Trials began from a 66-residue minibinder designed against the arsenite efflux transporter metallochaperone ArsD from Domibacillus, a protein that hands arsenite to an efflux pump. Structures and effects alike came from a structure prediction model's reading of the interface, and no experiment has confirmed any of them.

Target sequence: MTTIHIFDPAMCCSGTCGPRVDPELARVAASVHMWQEKGAHIKRFNLADHSEAFLENETVHTLMQEKGPGILPIIFLNGEVVKERMYPTDAEFAEWLGAEAGSLQK

Starting design: HLSRRERRRILRILRRGMRITRRALRRLRRRIARSGGRDVLAKIIEEELVIDLRQLEDEYARVAAQ

Structure prediction before any mutation:
Amino acid sequence: MTTIHIFDPAMCCSGTCGPRVDPELARVAASVHMWQEKGAHIKRFNLADHSEAFLENETVHTLMQEKGPGILPIIFLNGEVVKERMYPTDAEFAEWLGAEAGSLQK
Amino acid sequence: HLSRRERRRILRILRRGMRITRRALRRLRRRIARSGGRDVLAKIIEEELVIDLRQLEDEYARVAAQ
């Protein structure tokens, strides 16, 4: 089972805080929603709303202490960090999740 | 040029964000106090959320003044 965890920065200045919409954040939200609808195991943790998740994850703890909160987002694929500072592309989501979702029918 | 309805919606979103952030700050500050100030990551997160809260408050004031 493929598991993706995304540790997001605080929500301010994103599309949720005002009239400004960051197209990249909207793209990521749409991709995550689409894959979750297909049964993908993707979870997101927000720095403001889920700070305990950041405090409890040893790897996130170390990275944030060493590099500061500007390291966010941090992307885990099956428990291993695969990206920092950047969200997965649509191609990366498909690569990581598409074989599993499609193979349920193969 | 926001409509009155759009402005009210945005203000509600900003208030909710401020409430969430204030609650997180209270929890972090208790954790920092329990550690005697030695929980470095909790302090880093607290400092970041203080900045975020200030930005939410500024945006709220800006939208409310429209």
């Amino acid at each position: 089972m493929t598991t993706i965890h995304i540790f997001d920065p605080a929500m301010c200045c994103s599309g949720t805080c005002g009239p400004r919409v960051d197209p990249e954040l909207a793209r990521v939200a749409a991709s995550v929603h689409m894959w979750q609808e297909k049964g993908a195991h993707i979870k997101r943790f927000n720095l403001a709303d889920h700070s305990e998740a950041f405090l409890e994850n040893e790897t996130v703890h170390t990275l944030m202490q060493e590099k500061g909160p500007g390291i966010l987002p941090i992307i885990f694929l099956n428990g291993e960090v695969v990206k920092e500072r950047m969200y997965p592309t649509d191609a990366e989501f498909a690569e990581w999740l598409g074989a599993e979702a499609g193979s349920l029918q193969k | 040029h926001l409509s009155r309805r759009e402005r009210r919606r945005i203000l509600r979103i900003l208030r909710r964000g401020m409430r969430i952030t204030r609650r997180a700050l209270r929890r972090l500050r208790r954790r920092i106090a329990r550690s005697g100030g030695r929980d470095v990551l909790a302090k880093i997160i607290e400092e970041e959320l203080v900045i975020d809260l200030r930005q939410l408050e500024d945006e709220y004031a800006r939208v409310a003044a429209q």

In the modelled complex, two binder helices lay against the target. From helix 1, Leu14 packed on target Cys17, Ile20 on Asp49 and Arg31 on Leu55, while Arg27 formed a salt bridge with Glu52. Helix 2 supplied most of the greasy contact: Leu41 and Ile45 met Leu55, Ile45, Glu48 and Leu49 met Leu47, and Val40 and Ile44 met Gln65. Farther along, Asp52 reached target Ala10 and Leu56 reached Cys12. This design was the first baseline; each trial was compared with the baseline of its moment.

## Trial 1

The edit was Leu28Phe/Ile45Met/Leu49Tyr, and its predicted effect was strongly negative, so the baseline stayed. In the baseline, Leu28 lightly touched target Ser51 and Leu55, Ile45 packed on Leu47 and Leu55, and Leu49 packed on Leu47 and Ala48. The model found no trustworthy placement for the variant, so no new contacts can be read. Tyrosine's extra bulk at position 49 may have been one problem.

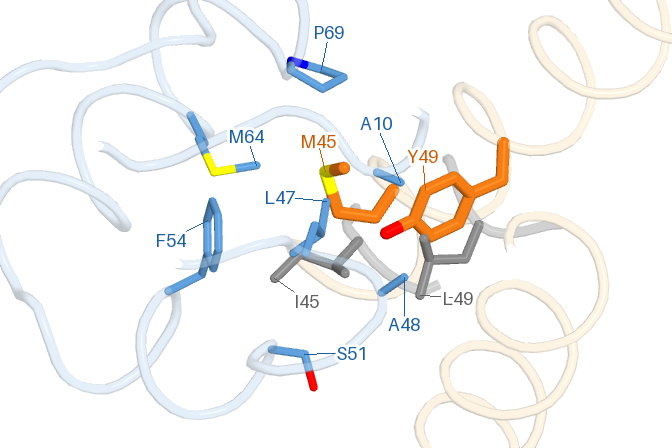
Close-up of Ile45Met and Leu49Tyr, old side chains gray and new ones orange, with target residues including Leu47, Ala48 and Phe54 in blue. Here and below, any dashes link polar atoms that lie close in one sampled model; the text counts only contacts that most of the models share.

## Trial 2

Leu41Ser/Ile45Leu/Leu49Pro was predicted to impair binding severely, and the baseline was kept. Leu41 had packed on target Leu55, His61 and Met64; Ile45 and Leu49 had shared Leu47. Again the variant had no reliable pose. Serine is small and polar, so it probably could not replace the greasy surface of Leu41, though the other two edits may have contributed.

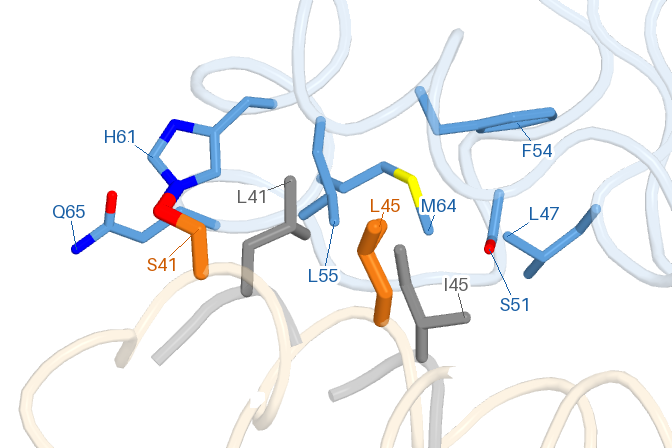
Close-up of Leu41Ser and Ile45Leu beside target Leu47, Leu55, His61 and Met64.

## Trial 3

With Val40Arg/Gln55Gly/Asp58Arg, computed binding went up, and the variant became the baseline. Val40 had packed on target Gln65, which Arg40 only grazed. Gly55 lightly touched Cys12 and Cys17, where Gln55 had touched Cys12 alone, and position 58 had no steady contact before or after. Elsewhere, Glu48 now packed on Cys13, Glu59 packed on Cys17, and Asp52 hydrogen-bonded to the backbone of Met11. These gains may explain the result, but no single edit can be credited.

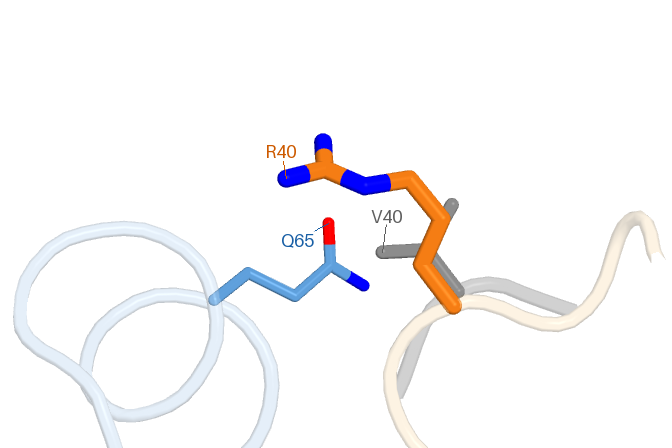
Close-up of Val40Arg beside target Gln65.

## Trial 4

Arg27Ala/Asp39Leu/Glu48Asp brought a large predicted loss, leaving the baseline in place. Arg27 had held a salt bridge with target Glu52, Asp39 had lightly touched Leu55, and Glu48 had packed on Cys13, Leu47 and Pro69. The variant's placement was too uncertain to interpret. Alanine carries no charge to pair with Glu52, a likely part of the cost.

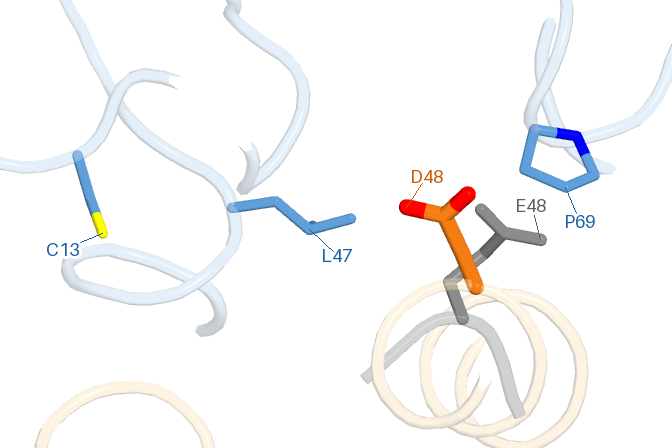
Close-up of Glu48Asp beside target Cys13, Leu47 and Pro69.

## Trial 5

The edit Ala24Gly/Ile51Arg/Asp52Ser was predicted to improve binding, and it was carried forward as the new baseline. Position 24 still lightly touched target Ala48. Arg51 gained slight contact with Cys12 and Cys13, where Ile51 had none. Asp52 had packed on Ala10 and Cys12 and hydrogen-bonded to the backbones of Met11 and Cys12; Ser52 kept only the bond to Met11. Ile20 lost its packing on Ala48, but Arg23 now formed a salt bridge with Asp49, Arg31 formed one with Glu56, and Arg27 hydrogen-bonded to the backbone of Asp49. The new pairings of opposite charge plausibly outweighed the losses.

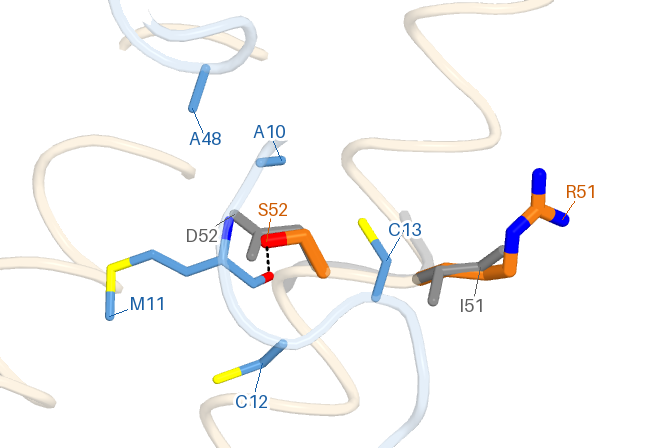
Close-up of Ile51Arg and Asp52Ser beside target Ala10, Met11, Cys12 and Cys13.

## Trial 6

Arg27Lys/Glu48Asp/Glu59Ala left computed binding essentially level, and the baseline was retained. Lys27 only lightly touched target Asp49 and Glu52, which Arg27 had held by a backbone hydrogen bond and a salt bridge. Asp48 kept Pro69 but gave up Cys13 and Leu47, Ala59 barely met Cys17, and Leu41 no longer packed on Gln65. Lysine kept the positive charge near two acidic residues, which may have limited the harm.

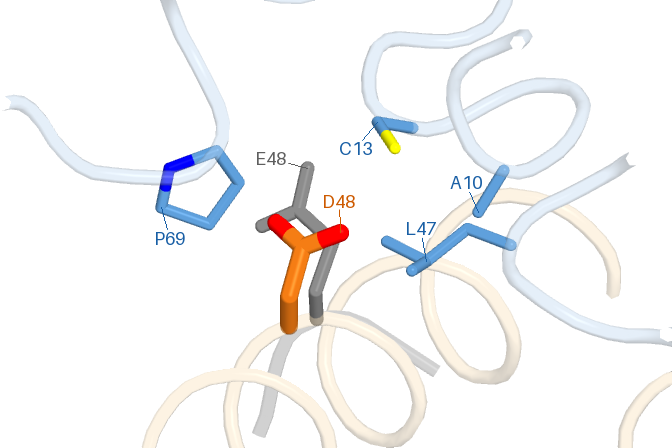
Close-up of Glu48Asp beside target Ala10, Cys13, Leu47 and Pro69.

## Trial 7

For Thr21Ile/Glu48Tyr/Ser52Glu the predicted effect was negative, and the baseline stood. Position 21 lightly touched target Ala48 in both versions. Tyr48 still packed on Leu47 and Pro69 but lost Cys13. Ser52 had hydrogen-bonded to the backbone of Met11; Glu52 of the binder made only faint contact with Ala10 and Cys13. Loss of that hydrogen bond may have mattered most.

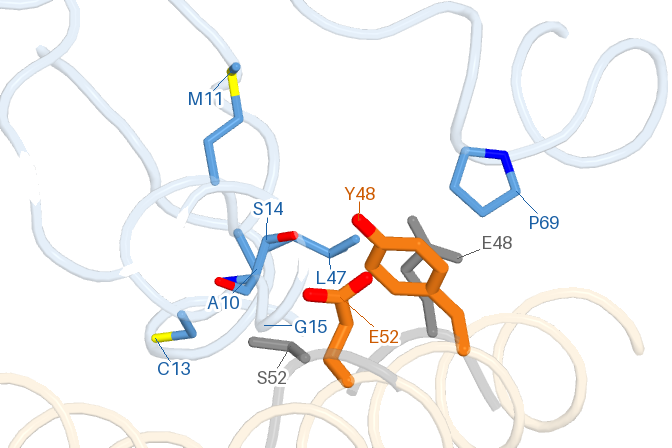
Close-up of Glu48Tyr and Ser52Glu beside target Met11, Cys13, Leu47 and Pro69.

## Trial 8

Gly24Leu/Arg27Gln/Leu28Met was predicted to impair binding heavily, so nothing was carried forward. Gly24 had lightly touched target Ala48, Arg27 had bridged to Glu52 and bonded to the backbone of Asp49, and Leu28 had grazed Ser51 and Leu55. No dependable pose emerged for the variant. Glutamine is polar but uncharged, so it could not restore the salt bridge, a probable contributor.

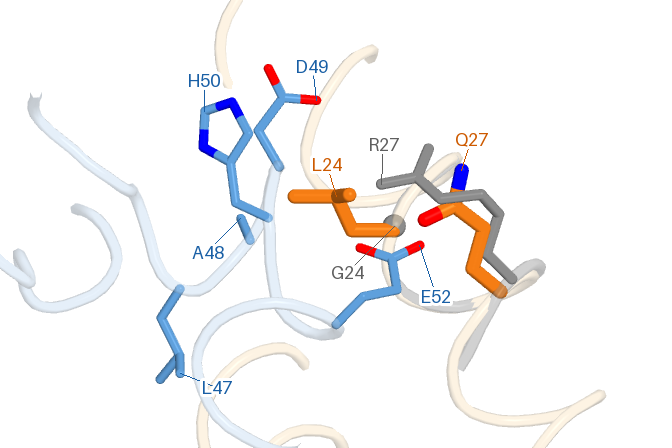
Close-up of Gly24Leu and Arg27Gln, with the variant laid onto the earlier design's pose, near target Ala48, Asp49 and Glu52.

## Trial 9

Computed binding barely moved with Arg27Lys/Arg30Ala/Glu48Asp, and the baseline remained. Lys27 again made only light contact with target Asp49 and Glu52, and Asp48 again kept Pro69 while losing Cys13 and Leu47. Position 30 had no steady contact before or after. Around Gln65, Arg40 began to pack as Leu41 let go. As a smaller acid, aspartate preserved the charge of Glu48 but reached less of the target.

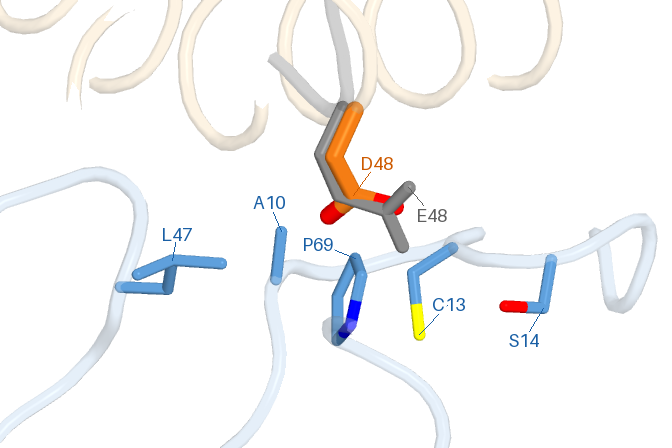
Close-up of Glu48Asp beside target Cys13, Ser14, Leu47 and Pro69.

## Trial 10

The predicted effect of Ile45Tyr/Ser52Leu/Leu56Phe was strongly negative, and the baseline did not change. Ile45 had packed on target Leu47 and Leu55, Ser52 had hydrogen-bonded to the backbone of Met11, and Leu56 had packed on Met11 and Cys12. The variant could not be placed with confidence. Leucine's side chain cannot make the hydrogen bond of Ser52, one possible reason among three changes.

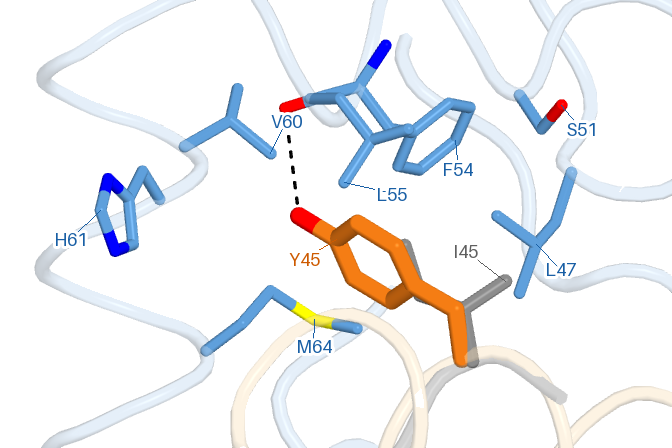
Close-up of Ile45Tyr beside target Leu47, Phe54, Leu55 and Met64.

## Trial 11

Ser52Pro/Leu56Gln/Glu59Asp sent computed binding sharply down, and the baseline was kept. Here the contacts were readable. Pro52 had no steady contact, so the hydrogen bond to the backbone of target Met11 was gone. Gln56 only touched Met11, Asp59 lost Cys17, and Glu48 lost Cys13. Proline is poorly suited to the middle of a helix, which may have disturbed this whole stretch.

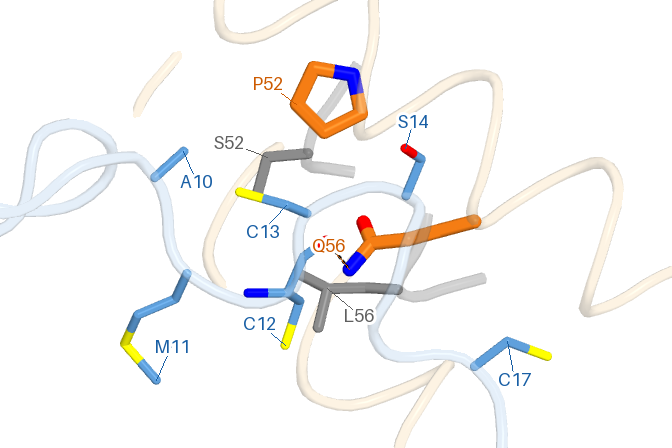
Close-up of Ser52Pro and Leu56Gln beside target Met11, Cys12, Cys13 and Cys17.

## Trial 12

Ile10Glu/Leu49Trp/Arg62Tyr was predicted to impair binding by a wide margin; the baseline held. Ile10 had lightly touched target Arg20, Leu49 had packed on Leu47 and Ala48, and Arg62 had no steady contact. The variant's pose was unreliable. Tryptophan is much larger than leucine and may not have fitted beside Leu47 and Ala48.

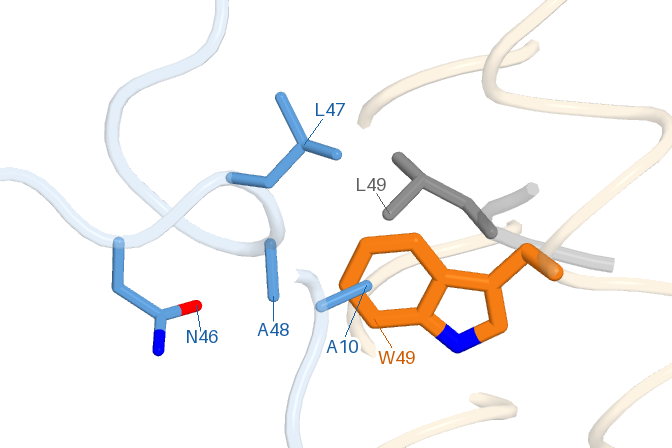
Close-up of Leu49Trp beside target Ala10, Asn46, Leu47 and Ala48.

## Trial 13

With Arg23Glu/Ala42Arg/Ile45Val, computed binding went down, and the baseline stayed. Glu23 lost the salt bridge that Arg23 had made with target Asp49. Arg42 still packed on Leu55, as Ala42 had, while Val45 kept Leu47 but lost Leu55. Arg31 exchanged its salt bridge with Glu56 for one with Glu52. Placing glutamate near Asp49 set like charges against each other, a likely penalty.

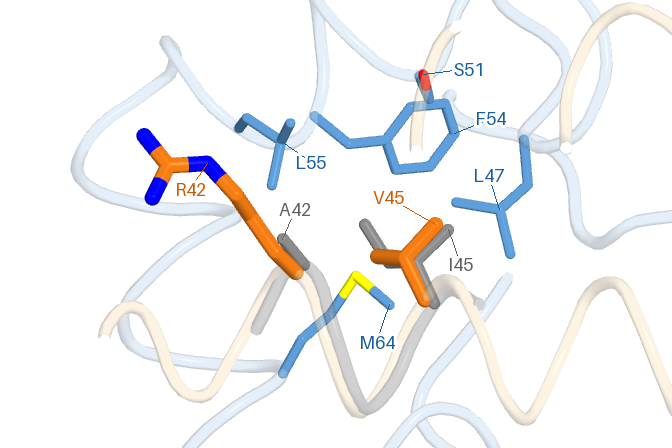
Close-up of Ala42Arg and Ile45Val beside target Leu47, Phe54 and Leu55.

## Trial 14

Ile20His/Gly24Asn/Leu41Tyr had a strongly negative predicted effect, and the baseline was unchanged. Tyr41 kept all of Leu41's partners and added packing on target Phe54 and a hydrogen bond to its backbone. Asn24 bonded to the backbones of Ala48 and Asp49, but His20 merely touched those residues. The pose shifted: Ile10 packed on Gly18, while Arg23, Arg27 and Arg31 lost their polar contacts with Asp49 and Glu56. Losing those charge pairs may have outweighed the local gains.

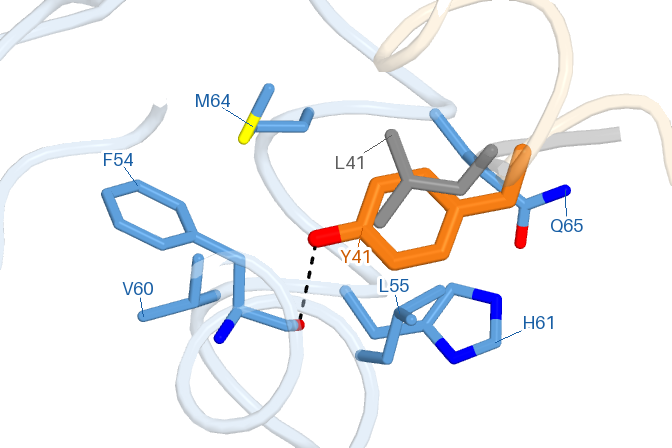
Close-up of Leu41Tyr beside target Phe54, Leu55, His61, Met64 and Gln65.

## Trial 15

A large predicted loss followed Leu41Tyr/Ser52Gln/Glu59Ala, and the baseline stood. Leu41 had packed on target Leu55, His61, Met64 and Gln65, Ser52 had hydrogen-bonded to the backbone of Met11, and Glu59 had packed on Cys17. No trustworthy pose was available. Glu59Ala had appeared in a level variant, so suspicion falls on the bulkier, more polar Tyr41 or on Gln52, without separating them.

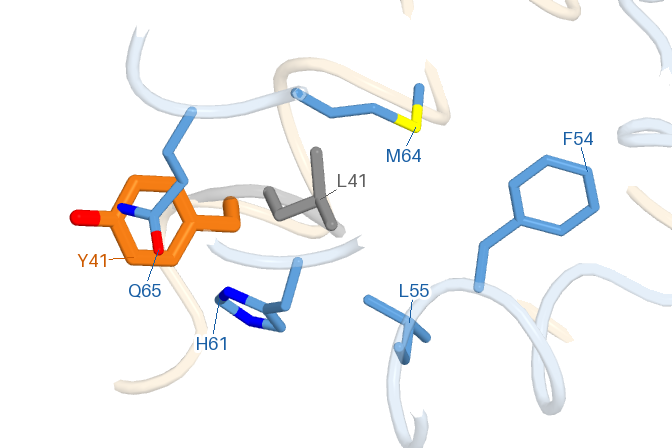
Close-up of Leu41Tyr, with the variant laid onto the earlier design's pose, beside target Leu55, His61, Met64 and Gln65.

## Trial 16

Asp39Glu/Leu49Met/Leu56Gln was computed to be neutral, so the baseline was not replaced. Glu39 lost the hydrogen bond that Asp39 had made with target His61. Met49 kept Ala48 but not Leu47, and Gln56 still packed on Met11 and Cys12. Methionine is greasy and close to leucine in size, which may be why position 49 tolerated it.

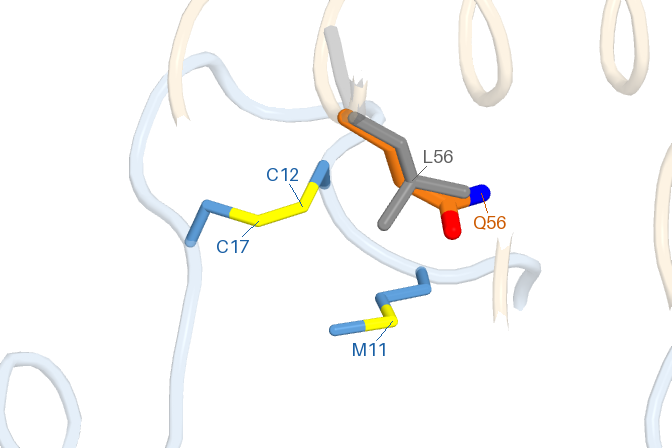
Close-up of Leu56Gln beside target Met11, Cys12 and Cys17.

## Trial 17

Glu46Val/Ser52Asp/Gly55Ala was predicted to impair binding, and the baseline remained. Position 46 had no steady contact in either version. Asp52 packed on target Met11 but lost the hydrogen bond to its backbone, and Ala55 lost the light touches on Cys12 and Cys17. Ile20 gained Ala48 and Leu28 gained Ser51, yet Arg31 lost Glu56, Ala42 lost Leu55 and Glu48 lost Cys13. The lost polar contacts may have outweighed the new packing.

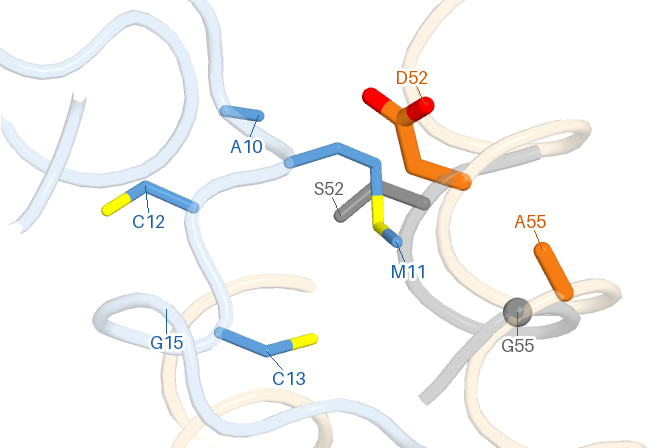
Close-up of Ser52Asp and Gly55Ala beside target Ala10, Met11, Cys12 and Cys13.

## Final design

The baseline set in Trial 5 was the overall best, with a large predicted improvement over the start. It carried Val40Arg/Gln55Gly/Asp58Arg and Ala24Gly/Ile51Arg/Asp52Ser.

Final design: HLSRRERRRILRILRRGMRITRRGLRRLRRRIARSGGRDRLAKIIEEELVRSLRGLEREYARVAAQ

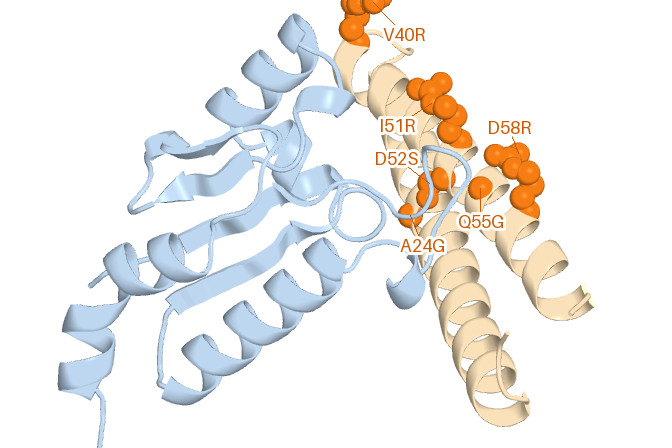
The whole final complex, target pale blue and binder pale orange, with side chains that differ from the start shown as orange spheres.

## What this target wants from a binder

The predictions favored a greasy core on helix 2. Leu41 faced target Leu55, His61, Met64 and Gln65, and every variant with serine or tyrosine there fared far worse. Ile45 faced Leu47 and Leu55; all four replacements sat in losing variants, though never alone. At position 49, beside Leu47 and Ala48, leucine or methionine was favored, while variants with tyrosine, tryptophan or proline did badly.

On helix 1, the predictions favored positive charge facing the target's acidic Asp49, Glu52 and Glu56. Arginine or lysine served at position 27, whereas variants with alanine or glutamine lost heavily. Arg23 and Arg31 appeared useful, and glutamate at position 23 is best avoided.

Near the cysteine loop, small, polar Ser52 was favored for its hydrogen bond to the backbone of Met11. Glutamate, aspartate, leucine, proline and glutamine there all came in losing variants, again with other edits. Positions 48 and 56 seemed more forgiving: aspartate at 48 was level when Lys27 kept its charge, and glutamine at 56 was level in one of its two trials.